Substitutions in a minibinder against a bacterial polymerase beta nucleotidyltransferase domain-containing protein

Target sequence: MPEIDAGKADRLTRLAFLCQSYDVQILYAFGSRGREAWEWVQGKRESLSRGPSDLDLGVKPHPEADFPVRRKVELALALEDLFGVSRVDLVFLPEVDPFLAANIIRGERLYAGNGHAADEYDLYILRRAGDCAHLERERLALILESDP

Starting binder sequence: GEEERKERDLELMKKAVRLFNLNKKNFDDYTEMLKRPGPKSGKGAEALIKAIGQAAKNMTELAKLYEELRKKYQ

All complexes here are computed models, and all binding outcomes are predictions drawn from them, not measurements.

1. The first mutant changes the binder's L to K at position 22, N to W at position 26 and Y to I at position 30, for a large predicted loss in affinity. In the starting design, our first parent, Y30 of helix 1 lies against target loop residues V96 and D97 and hydrogen bonds to D97. Binder L22 and N26 only graze the target. The mutant cannot be placed reliably, so we cannot say which substitution does the damage. The parent stays.

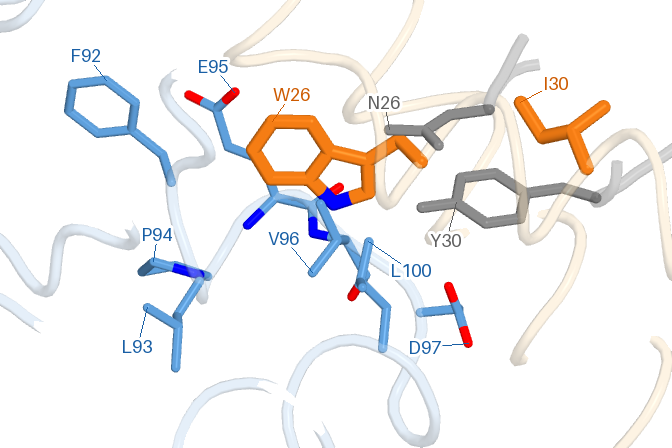
Y to I at position 30 and N to W at position 26, laid onto the parent's pose, with old side chains gray, new ones orange and target residues, including V96, D97 and L100, blue. Here and below, any dashes link polar atoms that lie close in one sampled model; some don't hold up in repeat predictions, and the text doesn't count them.

2. With L to M at position 12, the binder is predicted to bind more strongly than the parent. The leucine, on helix 1, meets V73, E74 and L77 of a target helix; methionine meets R70, V73 and L77. Its flexible, unbranched chain may fit this surface better, even though binder E11 loses its close contact with target L77. This mutant becomes the parent.

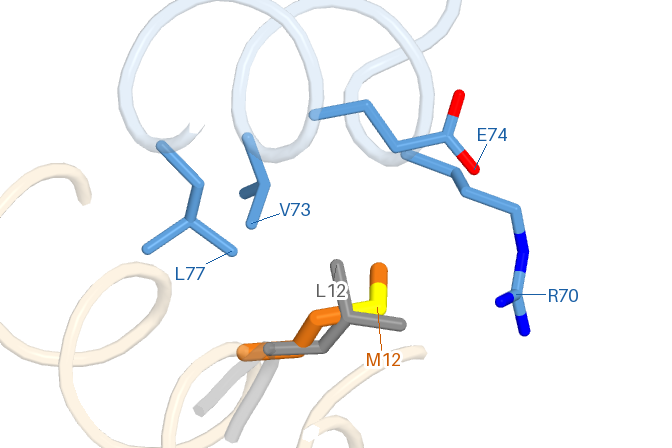
L to M at position 12, beside target R70, V73, E74 and L77.

3. Q to D at position 54 with L to V at position 65 seems, in the model, very unfavorable to binding. On the parent's helix 2, Q54 rests against target E95, and L65 against target V69 and R70. No dependable pose emerges for the mutant. Aspartate may repel E95, and valine may be too short to replace leucine. Neither is kept.

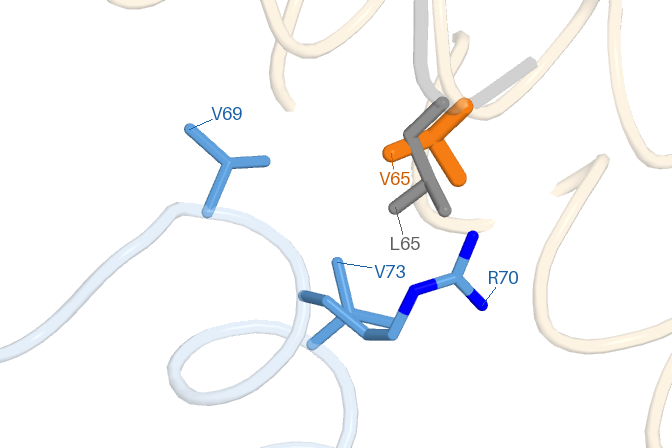
L to V at position 65, near target V69, R70 and V73.

4. With E to Y at position 61, the binder's predicted hold on the target loosens sharply. The parent's glutamate, on helix 2, lies against target V69. A bulky ring may not fit there, or the negative charge may be useful near target R70, but the mutant's placement is too uncertain to tell. E61 stays.

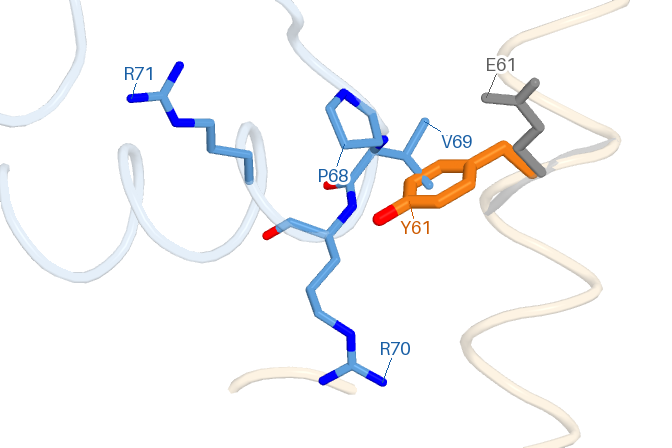
E to Y at position 61, laid onto the parent's pose near target V69, R70 and R71.

5. The mutant with E to K at position 11 and P to W at position 37 shows a computed gain in affinity. Lysine lies along target L77, which the glutamate only brushed. The proline grazed target E138, and tryptophan finds no consistent partner in this model. Binder R18, L19 and R36 lose their packing against target R87, K72 and L142, respectively, so the contacts do not readily explain the gain. Both substitutions carry forward.

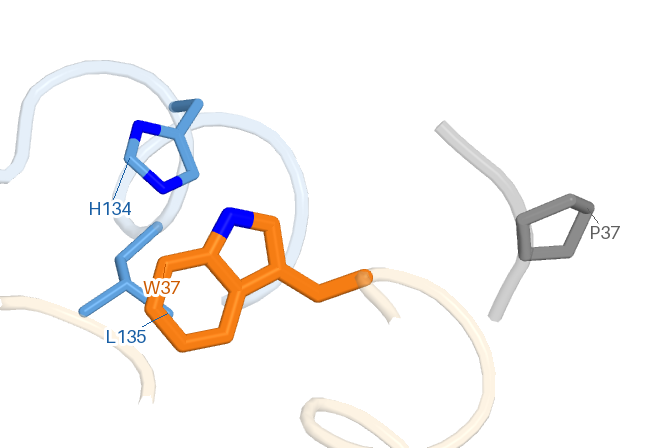
P to W at position 37, with the old binder laid onto the new pose near target H134 and L135.

6. Next come M to W at position 12, W to F at position 37 and L to F at position 62. This binder is expected to bind more weakly than the parent. W12 adds target R70 and E74 to the methionine's contacts, F37 reaches target L135, E138, R139 and L142, and F62 extends from target V69 to K72 and V73. Wider contact need not mean better fit, and these contacts leave the loss unexplained. The parent stays.

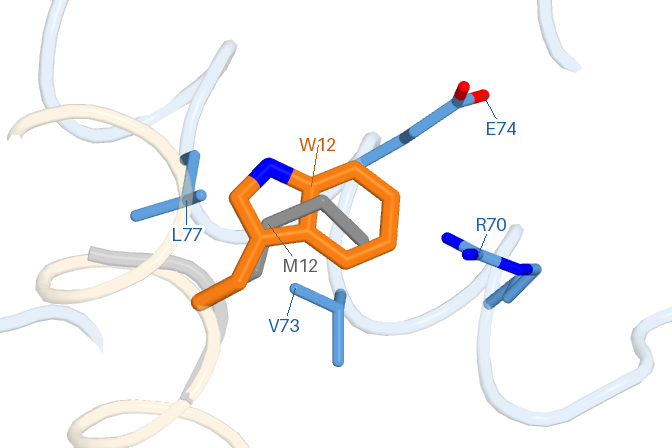
M to W at position 12, beside target R70, V73, E74 and L77.

7. Placed in the parent, K to W at position 15, R to E at position 18 and G to Q at position 44 appear strongly unfavorable to predicted binding. Binder K15 lies across target V73, A76 and L77, forms a salt bridge with E80 and hydrogen bonds to the V88 backbone. Binder R18 pairs with target D54 and D89, while G44 skims target C132 and L135. The mutant has no trustworthy pose and is dropped; crowding at 15 and repulsion at 18 are plausible causes.

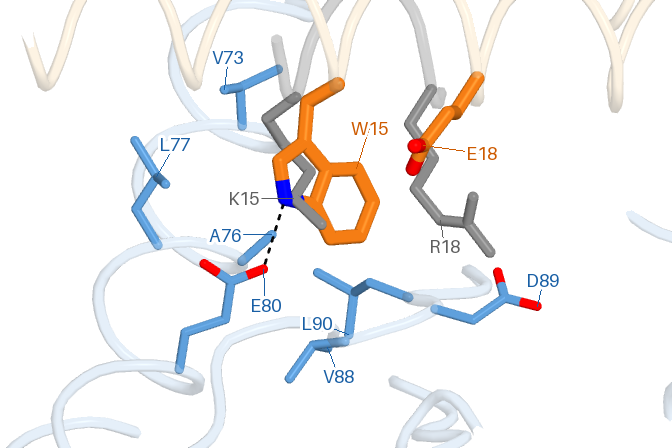
K to W at position 15 and R to E at position 18, near target V73, L77, E80 and D89.

8. With E to A at position 61 and L to D at position 62, the modelled hold loosens greatly. Alanine still meets target V69, but aspartate nearly loses the contact that leucine made with it. Binder N58 also loses its hydrogen bond to target K72, and helix 1 loses some packing. A carboxylate beside a hydrophobic valine is a likely cost, though it is not tested alone. The parent stays.

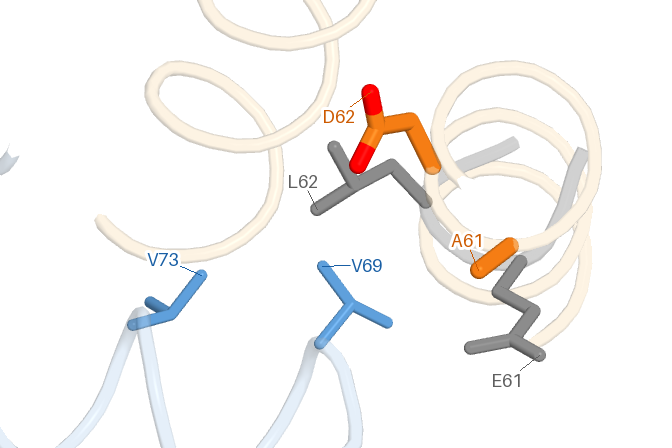
E to A at position 61 and L to D at position 62, beside target V69 and V73.

9. R to Y at position 18 with L to H at position 22 gives a predicted loss in affinity. Tyrosine hydrogen bonds to target D54 and leans on R87 and D89, but a neutral ring cannot reproduce the arginine's salt bridges, which may explain the loss. Histidine, like the leucine before it, makes only glancing contact around target D89. Neither is kept.

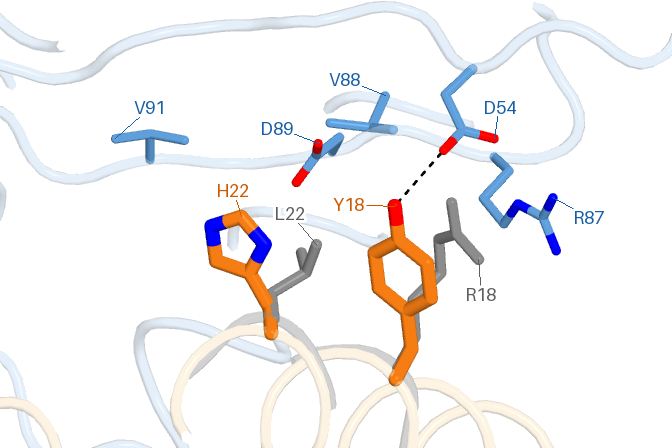
R to Y at position 18 and L to H at position 22, near target D54, R87, D89 and V91.

10. Consider D to G at position 29, A to K at position 47 and E to D at position 68. This binder is predicted to bind more weakly than the parent. K47 keeps the alanine's contact with target P98 and adds C132, but binder K43 loses its salt bridge to target D131. Neither G29 nor D68 holds a target contact. The lost bridge could matter, as could a flexible glycine within helix 1. The parent stays.

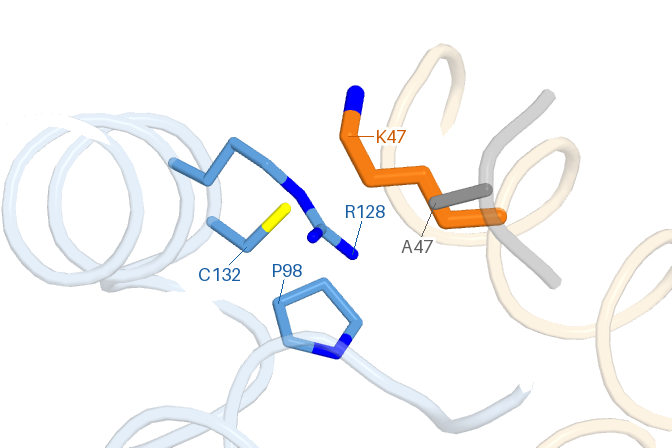
A to K at position 47, near target P98, R128 and C132.

11. K to M at position 15 with Q to A at position 54 seems, by prediction, favorable to binding. Methionine gives up the lysine's salt bridge and hydrogen bond but lies against target V73, A76, L77 and E80, a largely nonpolar patch that may prefer an uncharged chain. Alanine preserves the contact with target E95. In this model, binder R18 switches from target D54 and D89 to E80. Both substitutions carry forward, their separate contributions unknown.

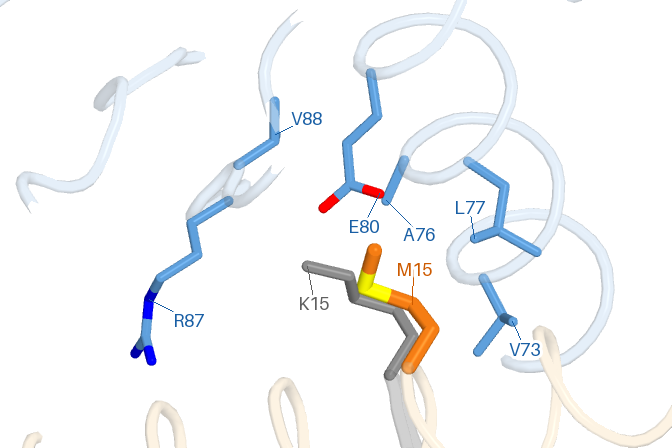
K to M at position 15, beside target V73, A76, L77 and E80.

12. With L to V at position 48 and L to F at position 62, the predicted hold is essentially unchanged. Either residue at 48 only skims the target loop around D97. Phenylalanine adds target K72 and V73 to the leucine's contact with V69, so the site appears to tolerate a larger hydrophobic group without clear benefit. The parent is retained.

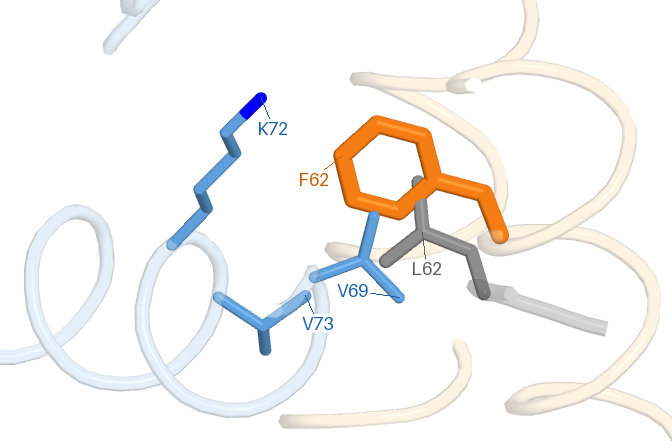
L to F at position 62, beside target V69, K72 and V73.

13. The mutant with M to I at position 12 and M to W at position 15 shows a large computed loss in affinity. Isoleucine keeps target V73 but no longer reaches R70 or L77. Tryptophan has the same partners as M15, yet binder L19 loses target V73 and binder E68 loses its salt bridge to target R70. Too little reach at 12, too much bulk at 15, or both may be responsible. The methionines stay.

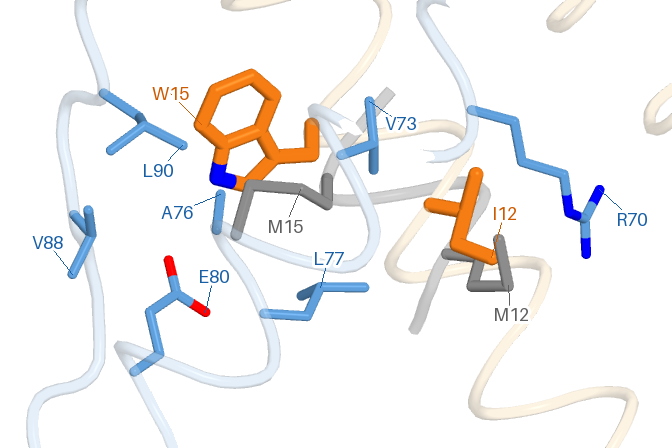
M to I at position 12 and M to W at position 15, near target R70, V73, L77 and E80.

14. Now take L to W at position 22 and Y to H at position 30. This binder is expected to bind more weakly than the parent. Leucine sits against target strand residues D89 and V91, whereas tryptophan leaves D89 and spans V91, V96 and L100. Histidine keeps the tyrosine's contact with target D97 and adds a hydrogen bond. The contacts offer no clear cause, and the parent stays.

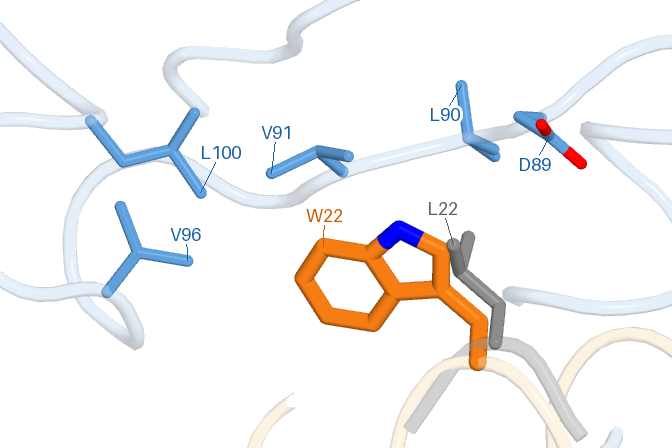
L to W at position 22, near target D89, V91, V96 and L100.

15. Together, Y to S at position 30, G to L at position 44 and L to I at position 69 appear favorable to modelled binding. Glycine hardly reached target C132, but leucine nestles against P98, F99 and C132. Serine largely withdraws from target D97, which binder M33 and A51 now touch, and I69 has no lasting target contact. New hydrophobic packing at 44 is an attractive explanation, although no mutant isolates it. All three carry forward.

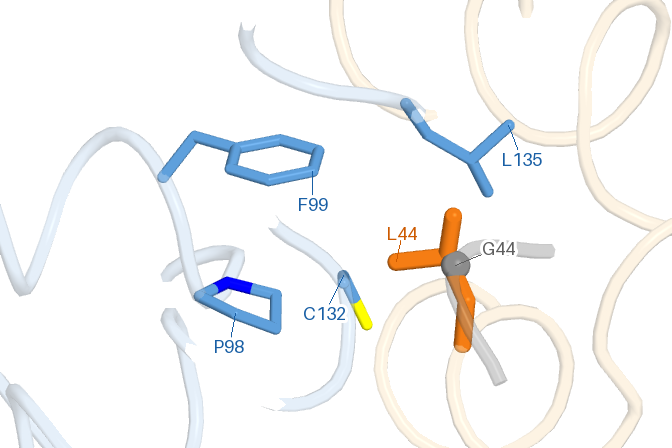
G to L at position 44, beside target P98, F99, C132 and L135.

16. With M to V at position 33 and L to K at position 62, the predicted hold loosens drastically. In the parent, M33 lies against target D97 and F99, and L62 against target V69. The mutant cannot be positioned with confidence. Valine may fall short of the target loop, and lysine would bring charge to a nonpolar site, as aspartate did in mutant 8. Neither is kept.

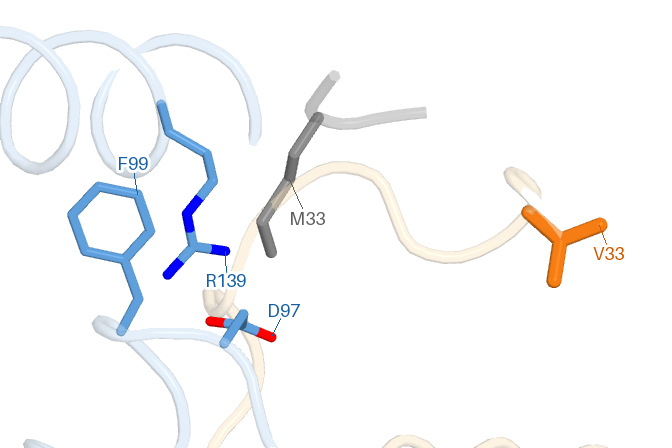
M to V at position 33, laid onto the parent's pose near target D97, F99 and R139.

17. W to F at position 37 with A to E at position 47 gives no appreciable change in predicted affinity. In this parent, W37 rests on target L135 and R139; phenylalanine instead meets E138, R139 and L142 along the same helix. Glutamate touches target P98 just as alanine does. The exchange of contacts appears roughly even, and the parent stays.

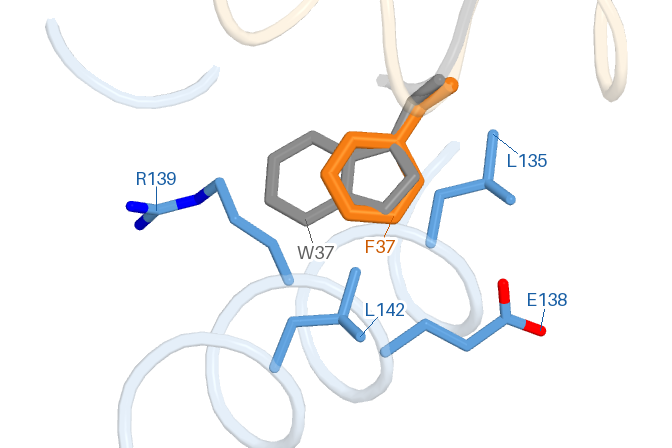
W to F at position 37, beside target L135, E138, R139 and L142.

18. With W to Y at position 37, the binder is predicted to bind about as strongly as the parent. Tyrosine meets the same target residues, L135 and R139, which suggests that a smaller aromatic ring covers this surface adequately. W37 is retained.

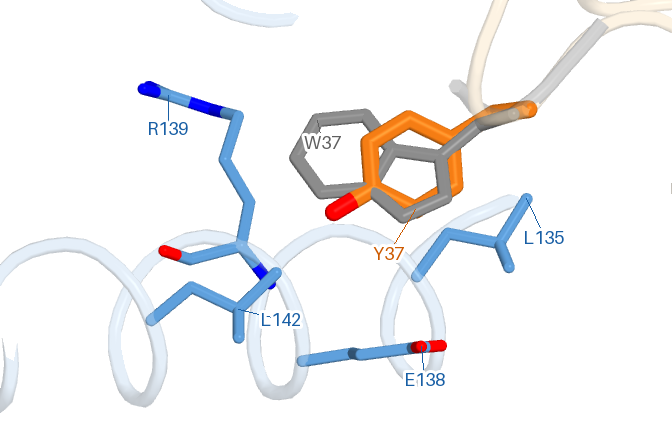
W to Y at position 37, beside target L135, E138, R139 and L142.

19. M to I at position 15 with L to I at position 62 seems inconsequential for predicted binding. I15 keeps the methionine's contacts with target V73, A76, L77 and E80, and I62 keeps target V69. Both sites appear to accept another aliphatic chain of similar size. The parent stays.

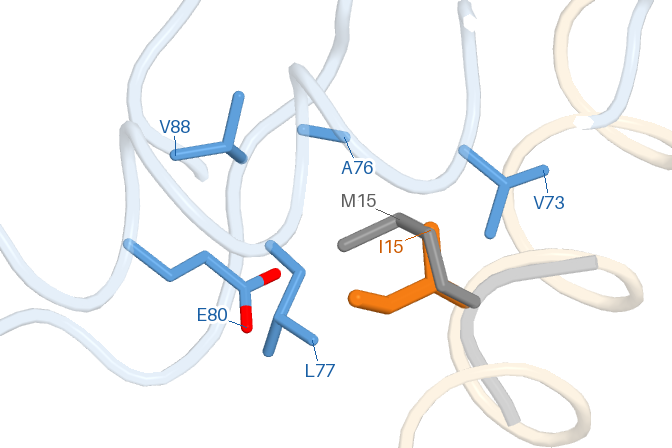
M to I at position 15, beside target V73, A76, L77 and E80.

The best design overall is mutant 15, predicted to bind far more strongly than the start. It carries K11, M12, M15, S30, W37, L44, A54 and I69, and its interface is modelled with confidence.

Final sequence: GEEERKERDLKMMKMAVRLFNLNKKNFDDSTEMLKRWGPKSGKLAEALIKAIGAAAKNMTELAKLYEEIRKKYQ

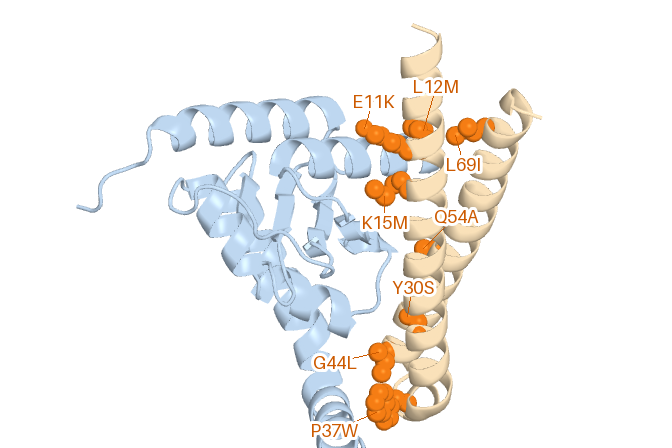
The whole final complex, with the target pale blue, the binder pale orange and side chains that differ from the start as orange spheres.

The predictions favor nonpolar cover for the target helix bearing V69, V73, A76 and L77, supplied by binder positions 12, 15, 19, 62 and 65. Methionine is preferred to leucine at 12, the only gain traced to a single substitution. Methionine or isoleucine suits 15, and leucine, isoleucine or phenylalanine suits 62. Around target P98, F99, C132 and L135, the favored design offers M33, L44 and an aromatic residue at 37, where the choice of ring matters little.

Polar contacts complete the modelled interface. Binder R18 pairs with target D54 and D89, binder K43 with target D131 and binder E68 with target R70, while binder N58 hydrogen bonds to target K72 and E95. Small residues are accepted at binder positions 30 and 54.

The predictions disfavor tyrosine at binder position 61. Less certainly, because these substitutions come in combinations, they also argue against a charge at 62, tryptophan at 15, isoleucine or tryptophan at 12, aspartate at 54, shortening 33 or 65 to valine, and replacing R18 or L22.